The target is an exonuclease domain-containing protein from Roseobacteraceae. Its site combines a strand, whose backbone is available for pairing, with neighbouring helices that carry both hydrophobic and acidic side chains.

Target sequence: MVISFHLVSFRIIVQYPLSLQESFMEIRIGDLLYIDFEASSLSKDSWPIEIGMAWIEGAGVQSWSTLIRPGTSWDLNDWSARSAEVHNIPYEEVMAAPQAVHVAREVKARLEGKTPVSDNPEFEQRWMNKLLGLIDTPSPEFMDYDLIAHSACHGFPEALDRVYERLERTKTPHRAGKDAERLANGILRGLQVKREAQTHDASGPV

The starting design was a 73-residue minibinder with a short strand and two helices: MEEVFILGLGKPKFEILTAILYDFRKLMRERFGFDDDDDDDDDRDDPDNYEEYREMRKEFRKFFSEILDALMQ

The two are predicted to dock like this:
Amino acid sequence: MVISFHLVSFRIIVQYPLSLQESFMEIRIGDLLYIDFEASSLSKDSWPIEIGMAWIEGAGVQSWSTLIRPGTSWDLNDWSARSAEVHNIPYEEVMAAPQAVHVAREVKARLEGKTPVSDNPEFEQRWMNKLLGLIDTPSPEFMDYDLIAHSACHGFPEALDRVYERLERTKTPHRAGKDAERLANGILRGLQVKREAQTHDASGPV
Amino acid sequence: MEEVFILGLGKPKFEILTAILYDFRKLMRERFGFDDDDDDDDDRDDPDNYEEYREMRKEFRKFFSEILDALMQ
């Protein structure tokens, strides 16, 4: 089991020269927008029911979320009982929510200058594409939460451990706003631990 | 504390790391029948799968850290 991860990594690393790039693109923590969706199902035809966004601001986390009344072009028959048991959002509340086209415009505005982050980018990317597609707007590419956590805590293994410990201790209610806040708070905790290590007058990881 | 920089990576290194993460999440979905980002309480009804899930995630994090260390040199 463990051996298979190493085999995949070695093949990928061999295919890409590791020393080619001298330029760096800096990613600022303040430009990250942690995004979670609740959806009608996990199928390829699913549609978003709720979007949540969270971001780190100073020493805390801010968030925004909304239910989404489905667009008229979406397949409303795609409503999984299993997914409904997880999120516990009544169908009638979804149908009374703000219209999807209005939510899409709000989401477009909030994404301006931001990098969306998800702990399952394949799914969030698809739901974002579906939402923004209502207003003919391409979605920015989602970054993987694990890439953010490992990059932000690079050289500070205790900080990285605290990201994932925080996530494991926080029960998710499967509401998009709270789930997004959970992700942002994980990163915030890792950054706090990293900062403490840097200000302890240790030589750092060197 | 208003701006904390994460040192960026060149595009080929981003593509390598992204591919590794994509494959891992696909593996976990296929093996455990759930979305990795939904690491929720509904999976607790299968405790043997949950412990294996947790151990695989912990091992992957160590492995991914080693790959990142190699790429950031």
């Amino acid at each position: 089991m463990v051996i298979s991860f190493h085999l995949v990594s070695f093949r990928i690393i061999v295919q890409y020269p590791l020393s080619l790039q001298e330029s760096f693109m800096e990613i600022r923590i303040g430009d990250l927008l942690y995004i979670d969706f609740e959806a009608s199902s996990l199928s390829k035809d699913s549609w978003p029911i709720e979007i949540g966004m969270a971001w780190i601001e100073g020493a805390g986390v801010q968030s925004w979320s909304t239910l989404i009344r489905p667009g008229t072009s979406w397949d409303l028959n795609d409503w999984s009982a299993r997914s409904a048991e997880v999120h516990n959002i009544p169908y009638e509340e979804v149908m009374a929510a703000p219209q999807a086209v209005h939510v899409a415009r709000e989401v477009k505005a909030r994404l301006e200058g931001k990098t969306p982050v998800s702990d399952n980018p394949e799914f969030e990317q698809r739901w974002m594409n579906k939402l923004l597609g209502l207003i003919d707007t391409p979605s920015p590419e989602f970054m993987d939460y694990d890439l953010i956590a490992h990059s932000a805590c690079h050289g500070f293994p205790e900080a990285l451990d605290r990201v994932y410990e925080r996530l494991e201790r926080t029960k998710t209610p499967h509401r998009a706003g709270k789930d997004a806040e959970r992700l942002a708070n994980g990163i915030l905790r890792g950054l706090q631990v990293k900062r403490e290590a840097q200000t302890h007058d240790a030589s750092g990881p060197v | 504390m208003e701006e904390v920089f994460i040192l960026g990576l060149g595009k080929p290194k981003f593509e390598i790391l992204t591919a590794i993460l994509y494959d891992f999440r696909k593996l976990m979905r296929e093996r455990f029948g759930f979305d990795d980002d939904d690491d929720d309480d509904d999976d607790r009804d299968d405790p043997d799968n949950y412990e294996e899930y947790r151990e695989m995630r912990k091992e992957f994090r160590k492995f991914f850290s080693e790959i990142l260390d190699a790429l950031m040199q």

All structures and binding outcomes here are computational predictions, and none comes from an experiment. Residues belong to the binder unless marked as the target's.

Introduced together in the first trial, E15Q, L27Q and R31Q were a predicted setback for binding. Of these first-helix residues, only L27 had a steady partner, target F5, and glutamine gave up that contact. Losing hydrophobic packing may have been the cost, but the binder also shifted, and the mutations were not tested separately.

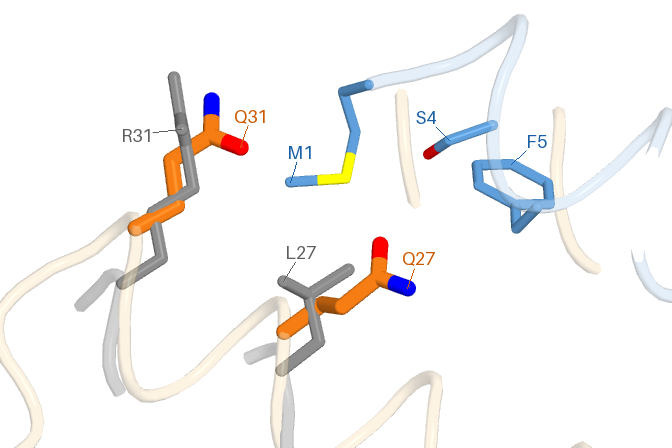
L27Q and R31Q near target M1, S4 and F5, with old side chains in gray, new ones in orange and target residues in blue. These views use one predicted model apiece and draw its polar contacts as dashes; the description keeps to bonds found in a majority of the models.

With L7M, R61T and M72Q applied to the starting design, predicted binding was greatly reduced. On the second helix, threonine traded R61's contact with target Y164 for target H150 and L160, while Q72 only grazed target H154, where methionine had rested. In the strand, M7 found no steady partner, and neighbouring I6 lost its packing against target I27 and A152. Either region could have been responsible.

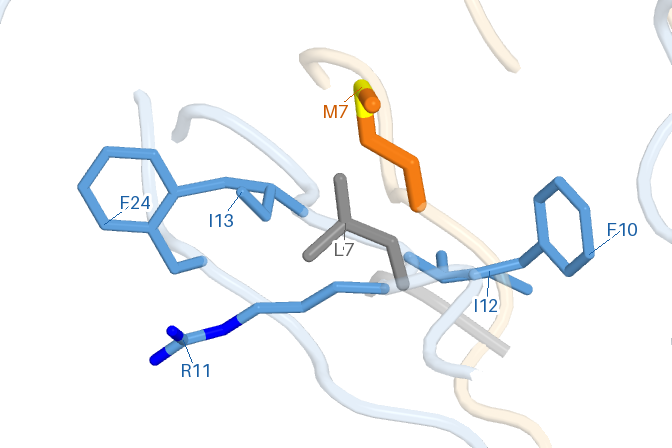
L7M with target F10, R11, I12, I13 and F24.

The E3R change seemed to hurt modelled binding. E3, in the loop before the strand, had formed a salt bridge with target R28. Arginine put a positive charge beside another, probably turning attraction into repulsion.

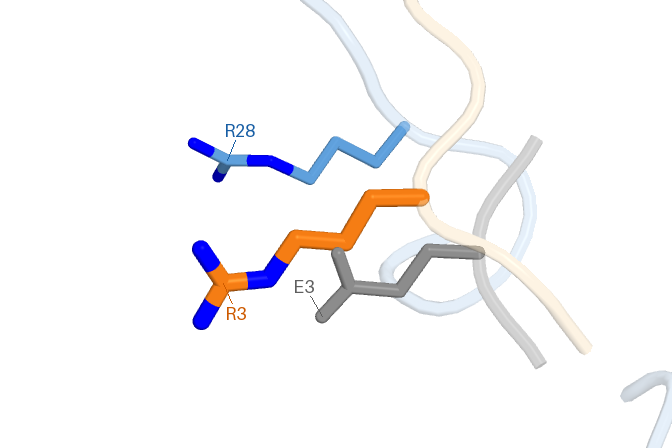
E3R beside target R28.

The computed binding call for G8R was a gain. Glycine, which has no side chain, had only brushed the target strand. Arginine lay against target F24 and E26 and formed a salt bridge with the latter. As the binder shifted, L7 also gained a backbone hydrogen bond to target I27, so the complementary charge plausibly reinforced strand pairing. G8R was carried forward in the working design.

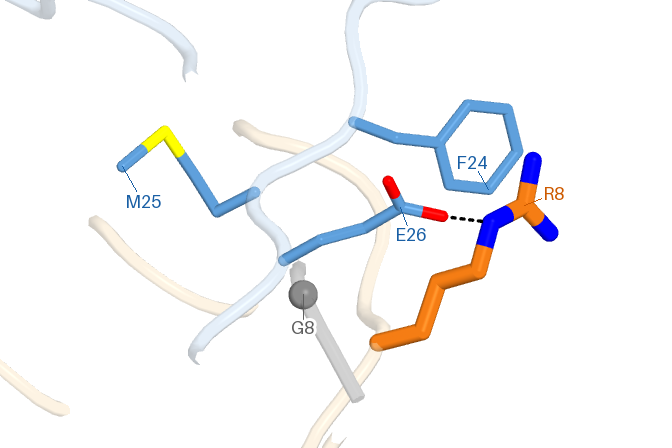
G8R with target F24, M25 and E26.

Under L9V, F14H and R29K, predicted affinity went down sharply. V9 lost the backbone hydrogen bond to target M25. In the first helix, the more polar H14 kept target L147 but let go of target M25 and I27. K29, although still positive, held neither arginine's salt bridge to target E122 nor its contact with target F123. Any of these losses could have mattered.

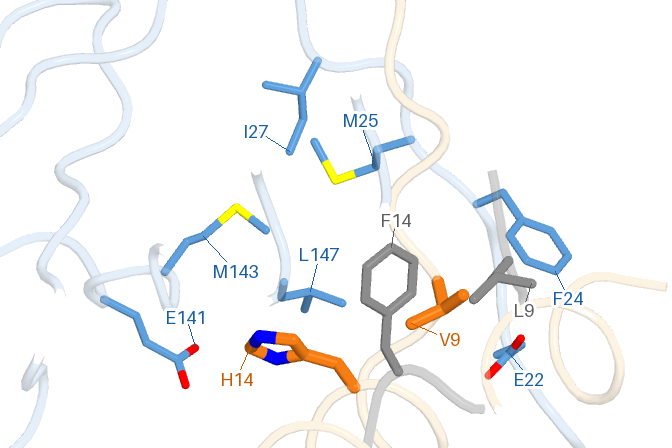
F14H and L9V amid target residues including F24, M25, I27, M143 and L147.

Introduced into the working design, E2K, I6M and L9N were a large setback for predicted binding. Position 2 had no steady contact before or after. I6 had paired with target I27 and nestled among target I27, I29, S151 and A152, whereas methionine sat against target F24 and E26. N9 bonded to the backbone of target S23 instead of target M25. The strand appeared to have slipped out of its former register.

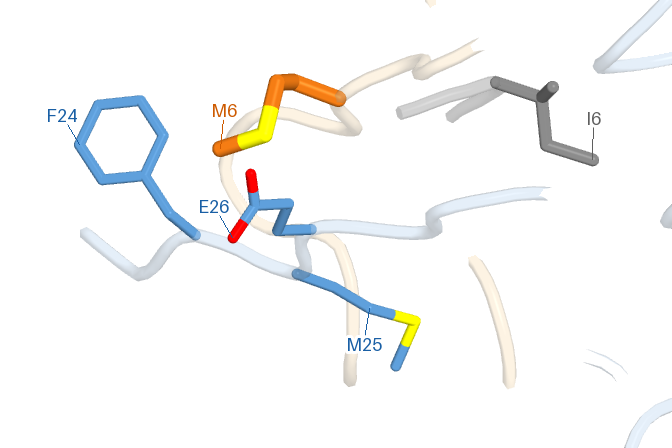
I6M near target F24, M25 and E26, with the old binder laid onto the new pose.

With L9E, Y22V and R57K applied, binding was expected to be much weaker. E9 lost the backbone bond to target M25, the small V22 no longer reached target E122, and K57 dropped arginine's salt bridge to target D146. As at position 29, keeping the charge did not keep the contact, though neither lysine was tried alone.

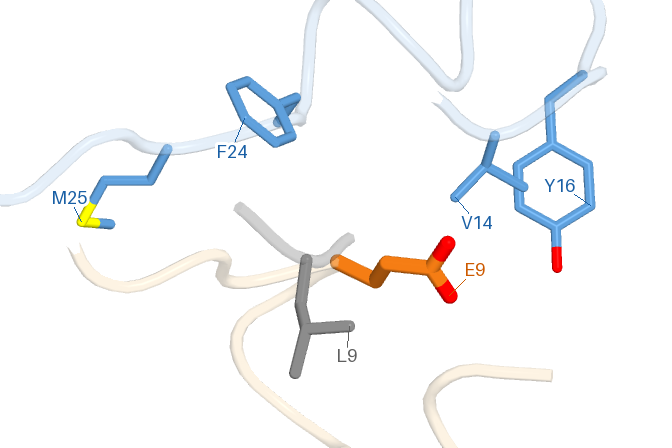
L9E with target V14, Y16, F24 and M25.

The E2N change seemed to do nothing appreciable to predicted binding. Neither side chain engaged the target steadily from this loop position, which may explain the tolerance. The binder shifted and F34 left target F123 without evident cost. The mutation was not kept.

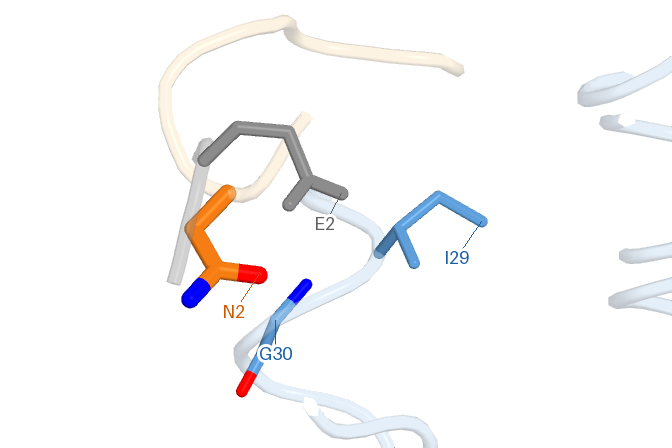
E2N near target I29 and G30, with the old binder laid onto the new pose.

For F24Q, D39N and D69S, the computed call was a gain. Position 24 had no steady partner in either version, N39 in the long loop lightly touched target R82, and S69 gave up aspartate's hydrogen bond to target H154. Elsewhere, L21 gained packing against target D146, while F34 and L68 lost contacts. These changes do not clearly explain the improvement. All three mutations joined G8R in the working design.

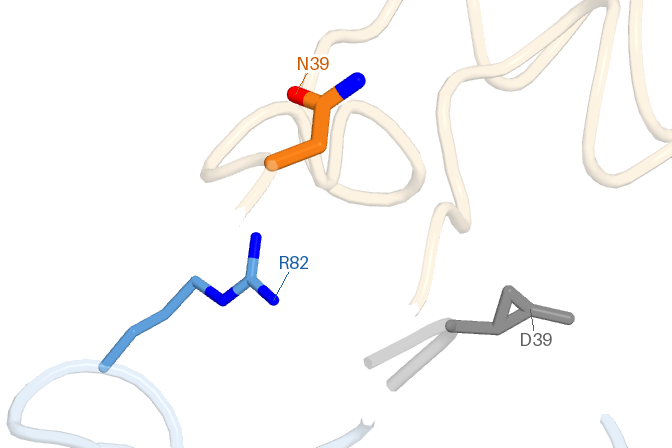
D39N near target R82, with the old binder laid onto the new pose.

Under L9F, K11P and D40R, modelled affinity went down. Positions 9 and 11 lost their backbone bonds to target M25 and S23, and I6 lost its bond to target I27. R40 merely skimmed target R82 and V86. Proline restricts the backbone and lacks an amide hydrogen, which could have disturbed the pairing, but its effect was not isolated.

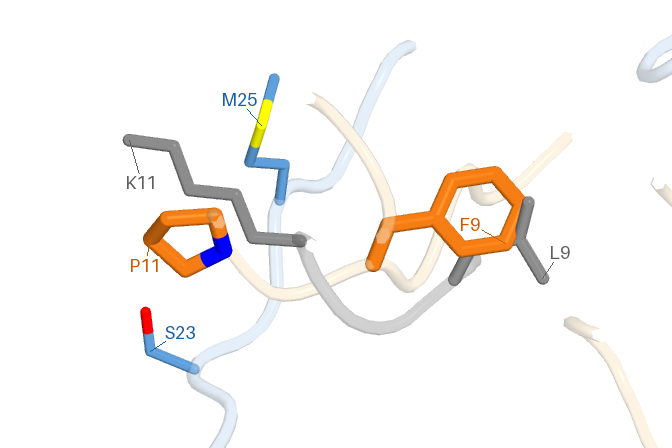
L9F and K11P with target S23 and M25.

Introduced together, E3Q, I6M and L21A were a major predicted setback. Neutral Q3 lost the salt bridge to target R28. M6 again left the hydrophobic patch around target I27 and I29, settling against target E26. In the first helix, leucine had covered target D144, D146 and L147, while the short alanine scarcely reached the first of them. Each loss may have contributed.

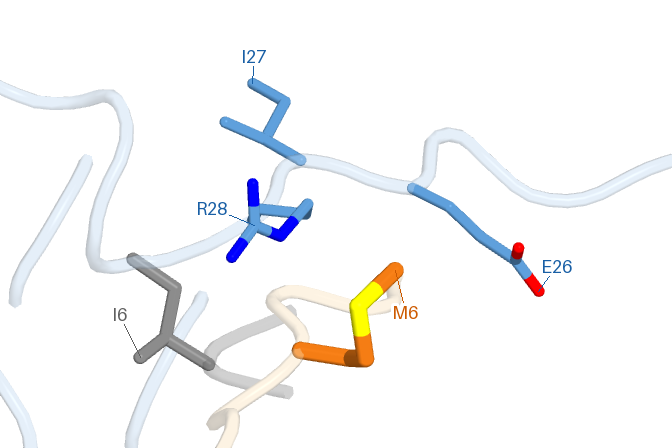
I6M near target E26, I27 and R28, with the old binder laid onto the new pose.

With D41S applied, predicted binding was reduced. Neither residue made a steady contact from the long loop, so the cause was presumably indirect. The binder shifted, with F5 moving from target E26 and R28 to target I29 and A152, but the contacts do not show why.

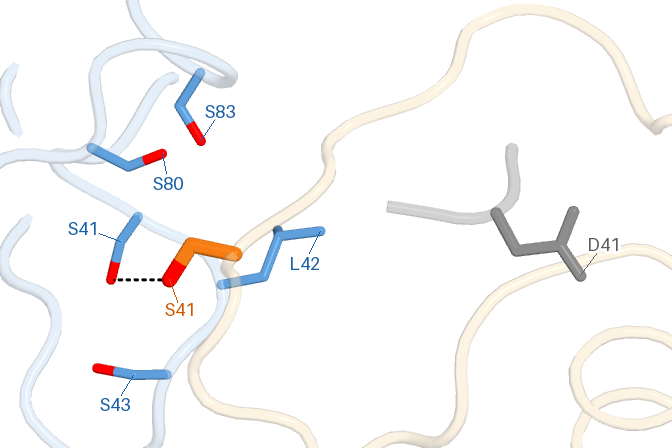
D41S with target S41, L42, S43, S80 and S83, the old binder laid onto the new pose.

The N39T change seemed to hurt computed binding. Threonine lost asparagine's light touch on target R82, and the binder moved. So faint a contact is a thin explanation, although the result favored asparagine over threonine here.

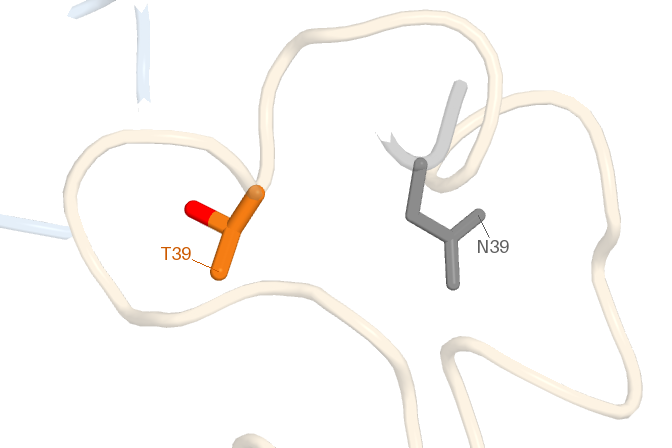
N39T, with the old binder laid onto the new pose and no target residue close enough to draw.

The predicted call for L9F alone was a large loss. Phenylalanine kept the backbone bond to target M25 and even added packing against target L147. However, I6 lost its backbone bond to target I27, and F5 changed partners. Accommodating the larger ring probably disturbed the rest of the strand, an example of how a new contact can cost more than it brings.

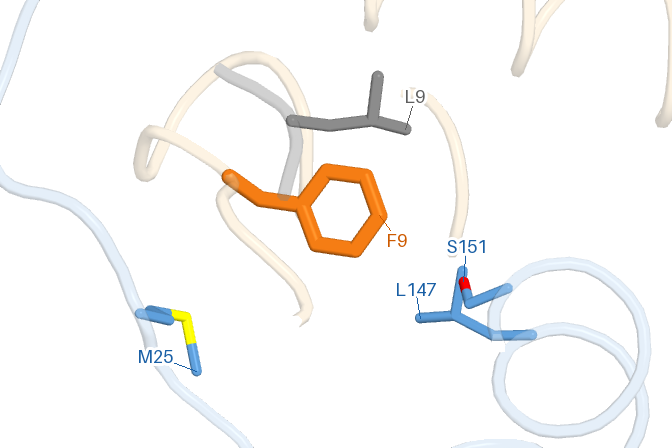
L9F with target M25, L147 and S151.

Under F14L, predicted affinity fell steeply. The aromatic ring had rested against target M25, M143 and L147, bridging the target's strand and its helical surface. Leucine is also hydrophobic but may be too small to fill that space. The variant could not be placed reliably on the target, so its contacts are unknown.

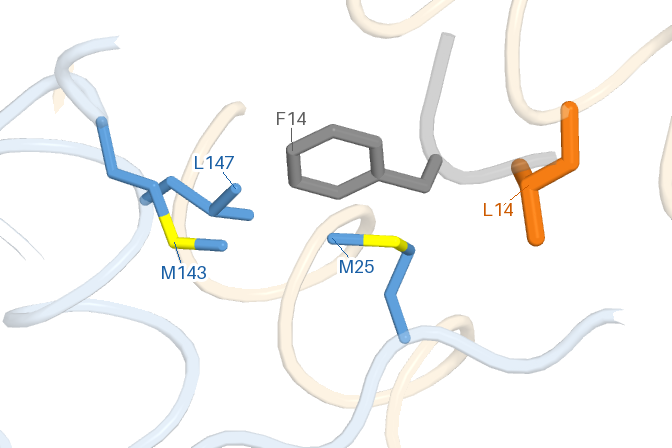
F14L near target M25, M143 and L147, with the variant laid onto the earlier design's pose.

The best design overall carried G8R, F24Q, D39N and D69S. It was predicted to bind better than the starting design, and its interface was modelled with confidence.

Final sequence: MEEVFILRLGKPKFEILTAILYDQRKLMRERFGFDDDDNDDDDRDDPDNYEEYREMRKEFRKFFSEILSALMQ

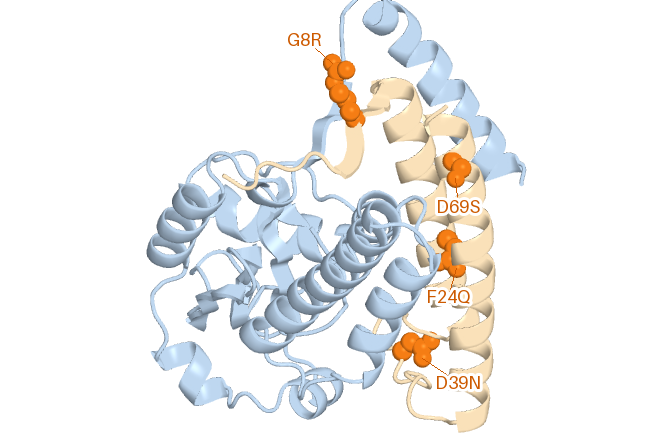
The whole final complex, with the target in pale blue, the binder in pale orange and the side chains of G8R, F24Q, D39N and D69S as orange spheres.

Against this target, the predictions favor a binder strand held in register, with I6 and L7 paired to target I27 and L9 to target M25. Complementary charges flank that pairing: an acid at position 3 for target R28 and arginine at position 8 for target E26. On the first helix they favor phenylalanine at position 14, with L17 and L21 joining it around target L147. The modelled interface also uses R25, R29, R54 and R57 to meet the target's acidic D144, D146, E122 and E168, and F64, S65 and L68 to engage target H150, though none of these was tested singly.

The predictions disfavor a positive charge at position 3, a smaller side chain at 14 and a bulky ring at 9. Every variant that replaced I6 or L9 fared worse, mostly alongside other mutations. Even the long loop calls for care, since N39 and D41 were preferred to their replacements despite making little or no contact with the target.